# Reading a minibinder's interface with a HicB-like antitoxin

The surface this binder covers spans a helix, neighboring strands and their loops, mixing nonpolar side chains with acidic ones. It belongs to the target, a bacterial protein containing a HicB-like antitoxin domain.

Target sequence: MYAYPVEFTPDDNGTVLASVPDLPGCHTFGDDEADALGHAVDAVRTMLAALVRDREDIPLPSPTDGRPVARLPVLDSLKVRLYLEMRAQGVSQSDLARRLGKGPKDVWRLLDLTHASKMDQIEAAFAALGLVVEASVRDAA

The starting design, a helical minibinder of 67 residues: MEDFEGLSRPEFEIELKEASQEIMFSKNPETRKLAKELWRIKKKFKKGASVKELAEELRKLKEKVKQ

Modelled complex:
Amino acid sequence: MYAYPVEFTPDDNGTVLASVPDLPGCHTFGDDEADALGHAVDAVRTMLAALVRDREDIPLPSPTDGRPVARLPVLDSLKVRLYLEMRAQGVSQSDLARRLGKGPKDVWRLLDLTHASKMDQIEAAFAALGLVVEASVRDAA
Amino acid sequence: MEDFEGLSRPEFEIELKEASQEIMFSKNPETRKLAKELWRIKKKFKKGASVKELAEELRKLKEKVKQ
């Protein structure tokens, strides 16, 4: 869902730099492009988790235009989307908790990218915002 | 706590992970260079360099991150 373009730059000693232009400060290194890309995925997750936790703006991905991508895992992507949708609708954590009949900590956990929330809780949260979660699986190639 | 030379190897590894996050959010315009410096410290650590050898490098790096 959220896939950030990555730019590779050869560096000293065969090391590869991976940079994420949409997320300033997101620079990682690896022994080759695959290694550097794996580190870039982890860095994107870490940065987005911190931005959501601190209630900051989320830079959205630019068009990939054939570049490799650091793809945010599905659960993390849903939590980022939930966060962004709450902001777009002006729904606070307290408001969402009230709609769900839950406590504030339950909603806080839904927005915590480091917490493995259950899908029925995620779906209920989106339903409270007037949205339906749909999923599909396709071949990786 | 800015004194890293007394840390165990697992504790120092945690500090290296925290330094990565600090660089990503640094106001220093040279975040690419800072990330490269941290990568070098991490490689030395994995190759067996002692915490005492690396503590000053990490301290200096963190000072640059705050600029």

All structures and binding effects described here come from computation, not experiment. Each candidate carries one binder mutation and is compared with the reference, the best design up to that point.

## The target's helix, strands and loops

Q: What does p.Met24Ala, in the binder's first helix, do?

A: It ranks about the same, so the reference stays. Binder Met24 rests against target Gly25, Ala43, Thr46 and Met47, whereas alanine reaches only Met47. The contacts do not explain why so much trimming is tolerated.

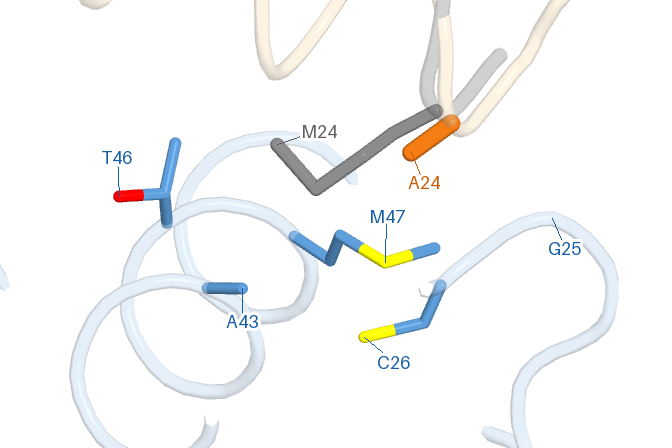
p.Met24Ala, with the old side chain gray, the new one orange, and target Gly25, Cys26, Ala43, Thr46 and Met47 blue. Only one of the repeated predictions is pictured each time, with dashes for its possible hydrogen bonds; the discussion ignores those that don't recur across predictions.

Q: How does p.Trp39Ser, in the second helix, fare?

A: It ranks far worse. The binder's tryptophan covers target Thr15, Phe29 and Gly30, and with serine no reliable binding arrangement emerges. A small polar group probably cannot cover this stretch of strand.

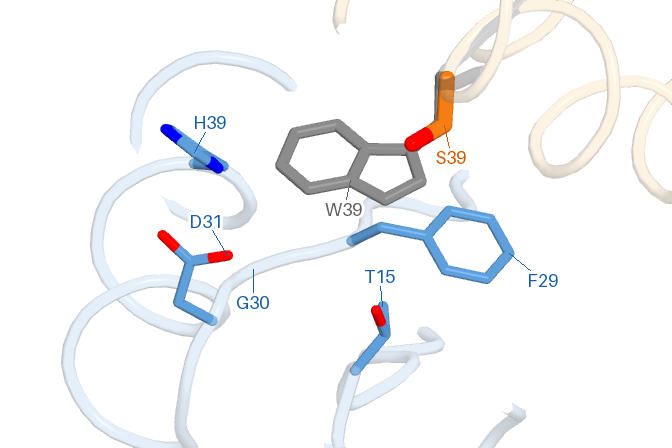
p.Trp39Ser laid onto the reference pose, near target Thr15, Phe29 and Gly30.

Q: What about p.Lys43Asn, one turn farther along?

A: The predicted loss is large. Binder Lys43 forms a salt bridge with Asp31 in a target loop. Asparagine is shorter and uncharged, which may be why the binder's placement becomes uncertain.

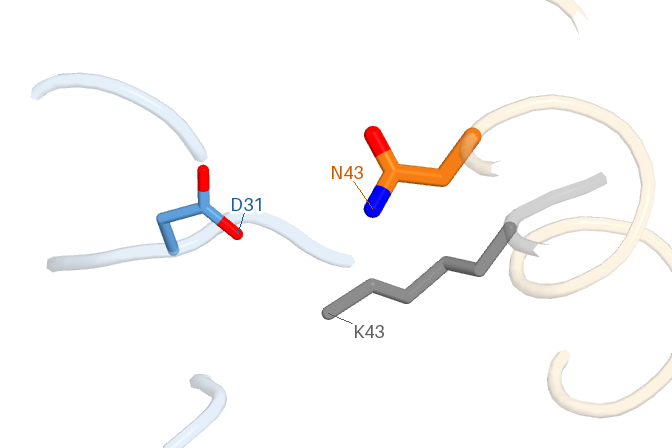
p.Lys43Asn beside target Asp31.

Q: Where does p.Thr31Val, early in the second helix, rank?

A: It is far inferior by the score. Binder Thr31 only grazes target Gly25 and His27, yet the valine candidate cannot be placed with confidence. The two side chains are similar in size, so lost polarity is a plausible cause.

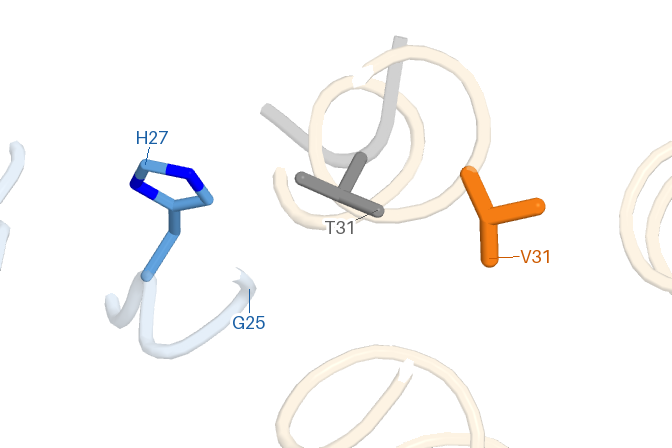
p.Thr31Val laid onto the reference pose, near target Gly25 and His27.

Q: What follows from p.Trp39Asn?

A: A large predicted loss follows. Where the binder's tryptophan lies across target Thr15, Phe29 and Gly30, asparagine yields no dependable model of the complex. Though bigger than serine, it likewise lacks a broad nonpolar face.

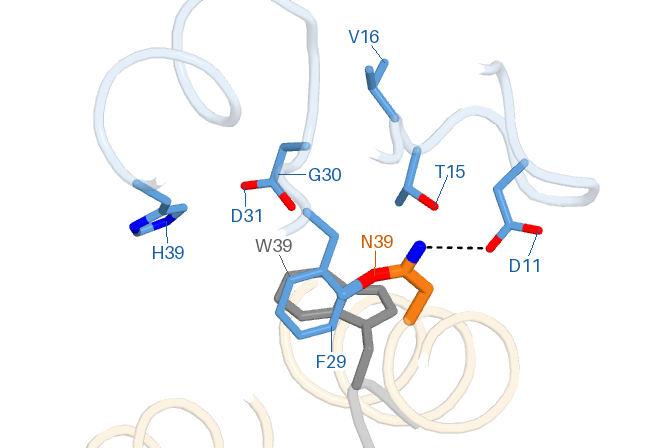
p.Trp39Asn among target residues including Thr15, Phe29 and Gly30.

Q: How does p.Phe25Pro, in the first helix, compare?

A: It ranks worse. Binder Phe25 nestles against Met47, Ala50 and Leu51 of the target helix, while the proline candidate's position is unsettled. Proline removes the aromatic ring and lacks a backbone amide hydrogen, so it may also distort the binder's helix.

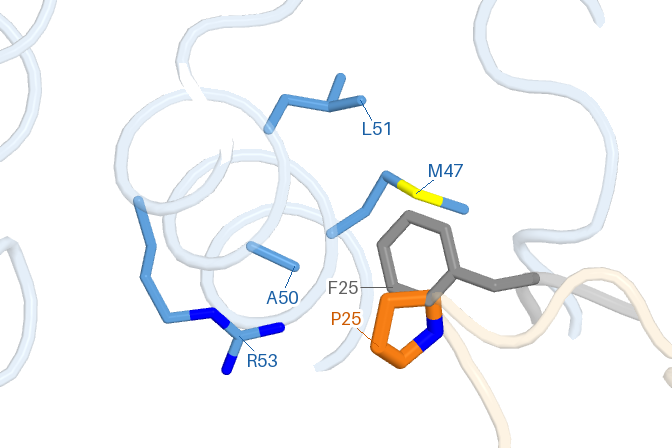
p.Phe25Pro near target Met47, Ala50, Leu51 and Arg53.

Q: What happens with p.Gln21Tyr, a turn earlier?

A: The ranking hardly moves, and the mutation is not kept. Binder Gln21 brushes target Thr46, whereas tyrosine leans on target Ala50 and hydrogen-bonds to Arg53. Binder Trp39 also gains contact with target His39. Extra contacts need not bring a predicted gain.

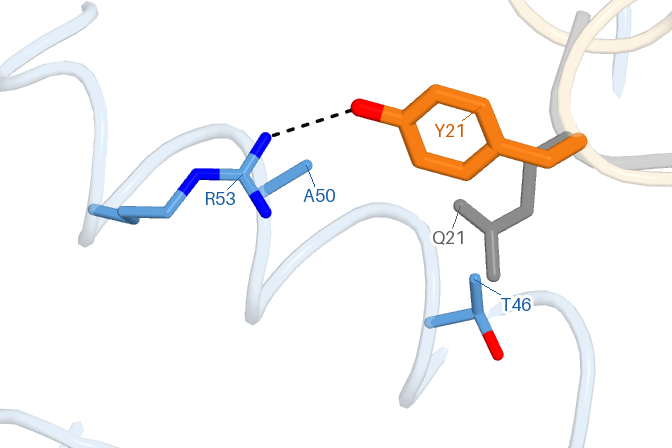
p.Gln21Tyr near target Thr46, Ala50 and Arg53.

Q: What does p.Thr31Asp bring?

A: It brings a predicted gain and becomes the reference. Like threonine, the binder's aspartate only skims target Gly25 and His27, although binder Trp39 now hydrogen-bonds to the backbone of target Phe29. The local contacts explain little. A negative charge often suits a helix's first turn, and a preference for polarity here would also fit the valine result.

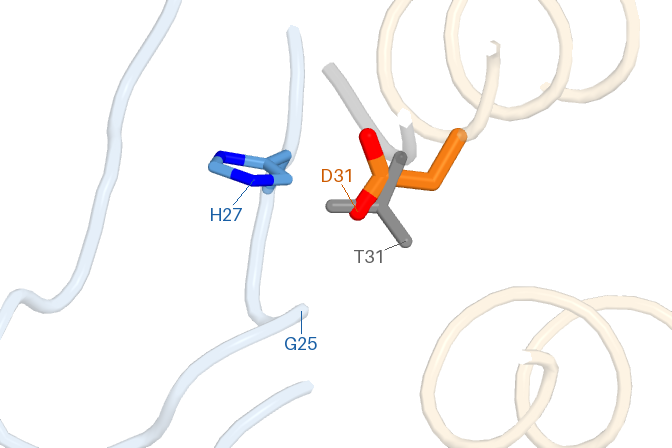
p.Thr31Asp beside target Gly25 and His27.

## In and around the contact face

Q: With binder Asp31 carried forward, how does p.Trp39Ser do?

A: Again it ranks far worse. The tryptophan's packing against target Thr15, Phe29 and Gly30, along with its backbone hydrogen bond, gives way to an uncertain arrangement. The aspartate evidently cannot compensate for the missing rings.

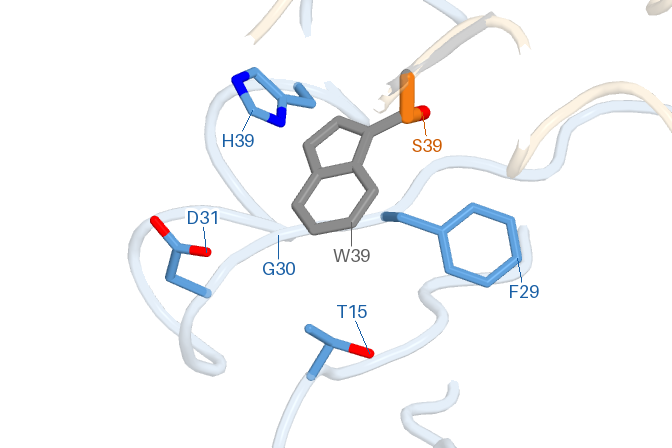
p.Trp39Ser overlaid on the reference pose, with target Thr15, Phe29 and Gly30.

Q: What is the effect of p.Lys52Glu, in the third helix?

A: It is about level by the score and is not adopted. Neither side chain makes lasting contact with the target, which probably explains why reversing the charge matters so little.

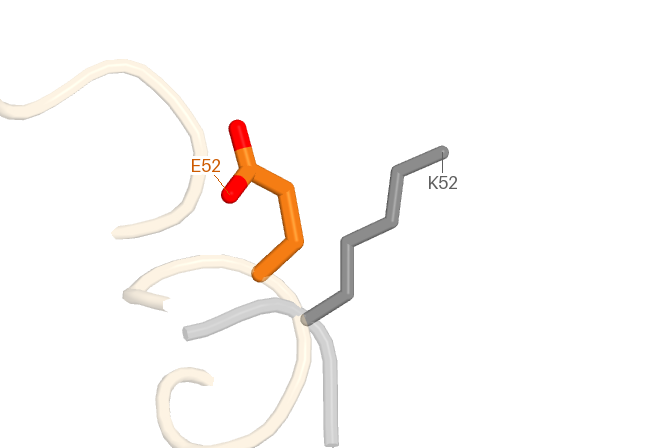
p.Lys52Glu, with no target residue close enough to draw.

Q: How does p.Gln21Asp fare?

A: It is far inferior by the score. In this reference, binder Gln21 sits against target Thr46; with aspartate, no trustworthy pose is found. Since tyrosine is tolerated, the trouble may be the negative charge or aspartate's poor fit within a helix.

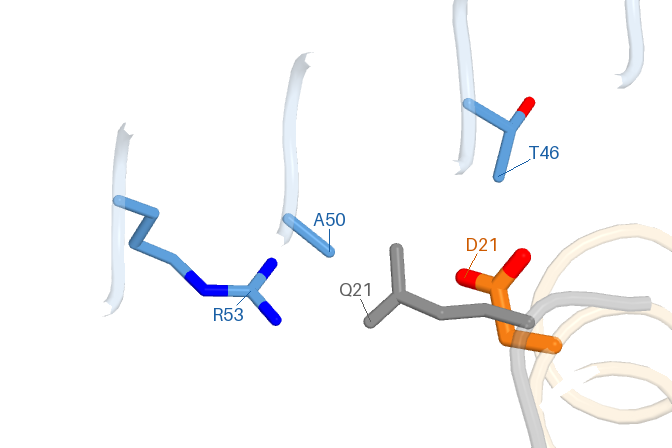
p.Gln21Asp near target Thr46, Ala50 and Arg53.

Q: What comes of p.Lys36Gln, in the second helix?

A: The result is a predicted loss. Glutamine still touches target Phe29, but lysine's salt bridge to target Asp11 becomes a hydrogen bond. Meanwhile binder Met24 loses target Gly25 and Thr46, and binder Phe25 loses target Leu51. The charge pair may help seat the whole binder.

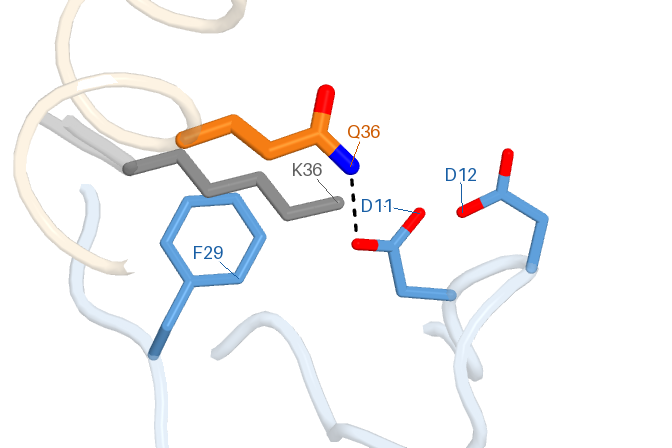
p.Lys36Gln with target Asp11, Asp12 and Phe29.

## The strand surface and the adjoining helix

Q: Where does p.Arg32Ile, also in the second helix, land?

A: It is superior by the score and joins binder Asp31 in the new reference. Arginine lies against target Leu17 and His27; isoleucine keeps both and adds Phe29. A compact, branched hydrocarbon seems to suit this largely nonpolar patch better than a long charged chain.

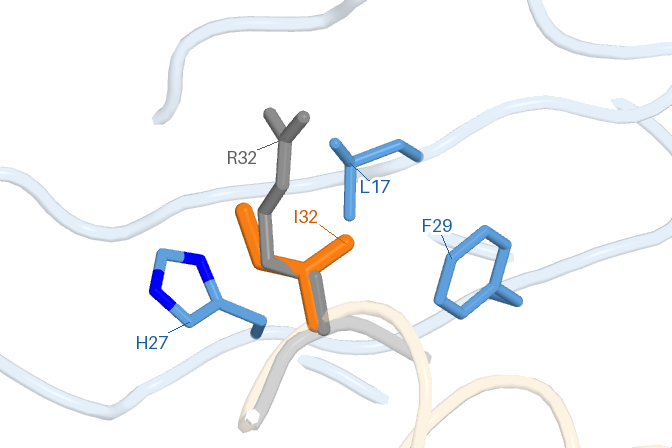
p.Arg32Ile with target Leu17, His27 and Phe29.

Q: How does p.Gln21Ser compare with this reference?

A: It ranks about equally, so glutamine stays. Serine reduces the contact with target Thr46 to a light touch, while binder Ala35 gains contact with target His27. Close packing at binder position 21 appears dispensable.

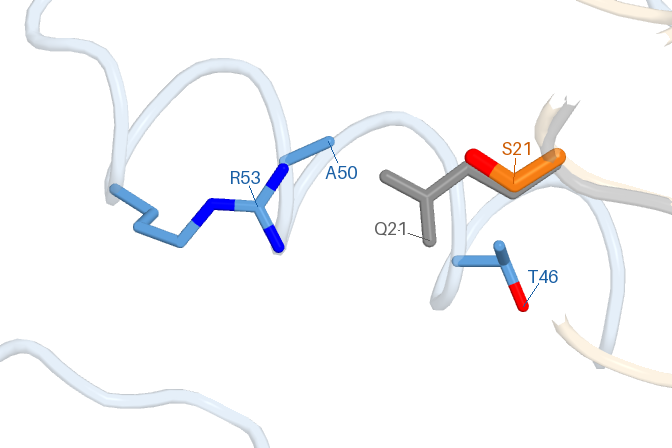
p.Gln21Ser near target Thr46, Ala50 and Arg53.

Q: What does p.Met24Gln do?

A: It causes a large predicted loss. Binder Met24 now fits among target Gly25, Cys26, Ala43, Thr46 and Met47, and glutamine retains only Met47. Alanine, tested on an earlier reference, keeps that same contact without penalty, so the likelier problem is a polar amide in a mostly nonpolar site.

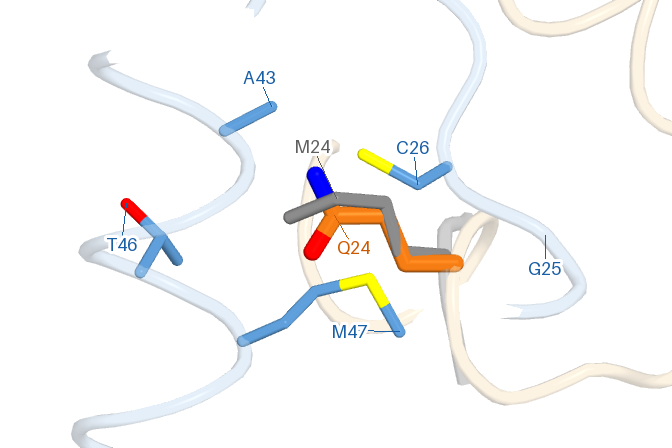
p.Met24Gln among target Gly25, Cys26, Ala43, Thr46 and Met47.

Q: What happens with p.Trp39Phe?

A: There is essentially no predicted change, and tryptophan is retained. Phenylalanine covers the same target residues, Thr15, Phe29 and Gly30. Set beside serine and asparagine, this suggests that an aromatic face matters more than tryptophan's exact shape.

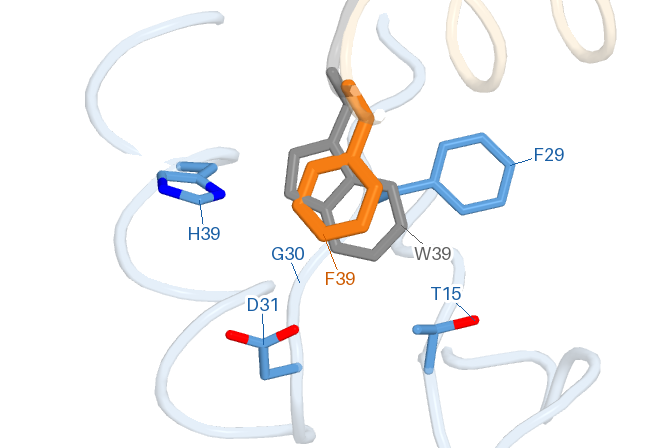
p.Trp39Phe near target Thr15, Phe29 and Gly30.

Q: How does p.Phe25Arg rank?

A: It roughly ties with the reference and is not carried forward. Arginine keeps target Met47 but trades packing against Ala50 and Leu51 for salt bridges to target Asp54 and Glu56. These may offset both the lost packing and the nearby positive charge of target Arg53.

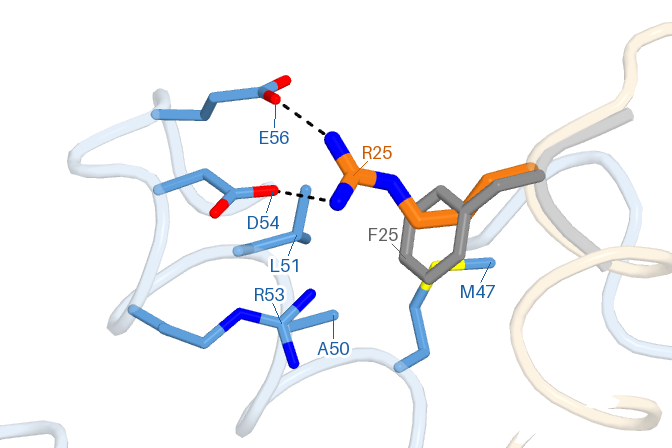
p.Phe25Arg with target Met47, Ala50, Leu51, Arg53, Asp54 and Glu56.

Q: With binder Asp31 and Ile32 both present, what does p.Trp39Ser give?

A: It gives a large predicted loss. Serine touches target Phe29 but misses Thr15 and Gly30, which tryptophan also covers. The apparent need for a broad side chain thus holds across different references.

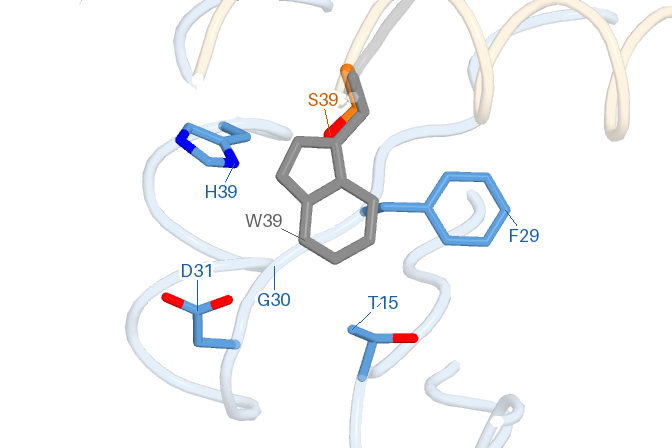
p.Trp39Ser near target Thr15, Phe29 and Gly30.

Q: What is the effect of p.Ile32Leu?

A: It is inferior by the score. Leucine keeps target Leu17 and His27 but loses Phe29, and binder Met24 loses target Cys26. The two side chains are isomers, so the position of the branch probably decides the fit. Arginine also misses target Phe29.

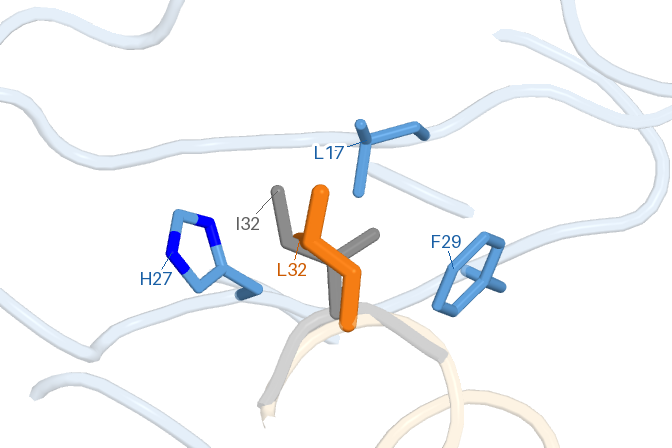
p.Ile32Leu with target Leu17, His27 and Phe29.

## The whole interface

The best design of the series is p.Thr31Asp/p.Arg32Ile. It ranks far better than the start, and its interface is predicted with confidence.

Its sequence: MEDFEGLSRPEFEIELKEASQEIMFSKNPEDIKLAKELWRIKKKFKKGASVKELAEELRKLKEKVKQ

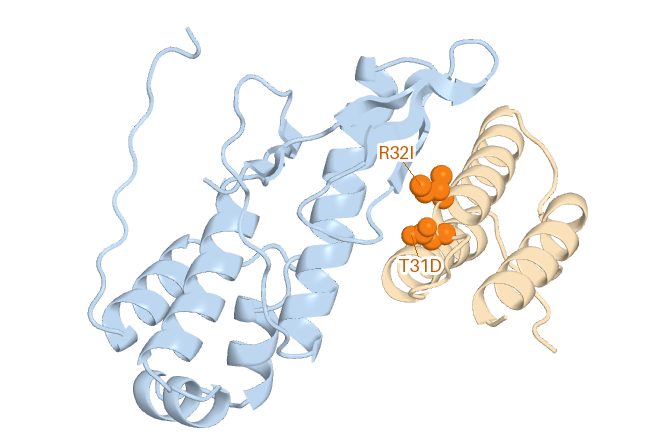
The final complex, with the target pale blue, the binder pale orange and side chains that differ from the start as orange spheres.

Against the target's strands, the predictions favor isoleucine at binder position 32, ahead of arginine or leucine, and an aromatic ring at 39, either tryptophan or phenylalanine. Both positions reach target Phe29. The predictions also favor lysines at binder positions 36 and 43, the first paired with target Asp11 and Asp12, the second with target Asp31. At the binder's own position 31, aspartate ranks best despite making little contact.

Against the target's helix, there is more latitude. Binder position 24 favors a nonpolar side chain, with alanine matching methionine in the starting design. Position 25 accepts phenylalanine for packing or arginine for salt bridges, and position 21 accepts neutral residues of quite different sizes.

The binder choices to avoid, by these predictions, are small polar residues at 39, neutral amides in place of the lysines at 36 and 43, glutamine at 24, proline at 25, valine at 31 and aspartate at 21.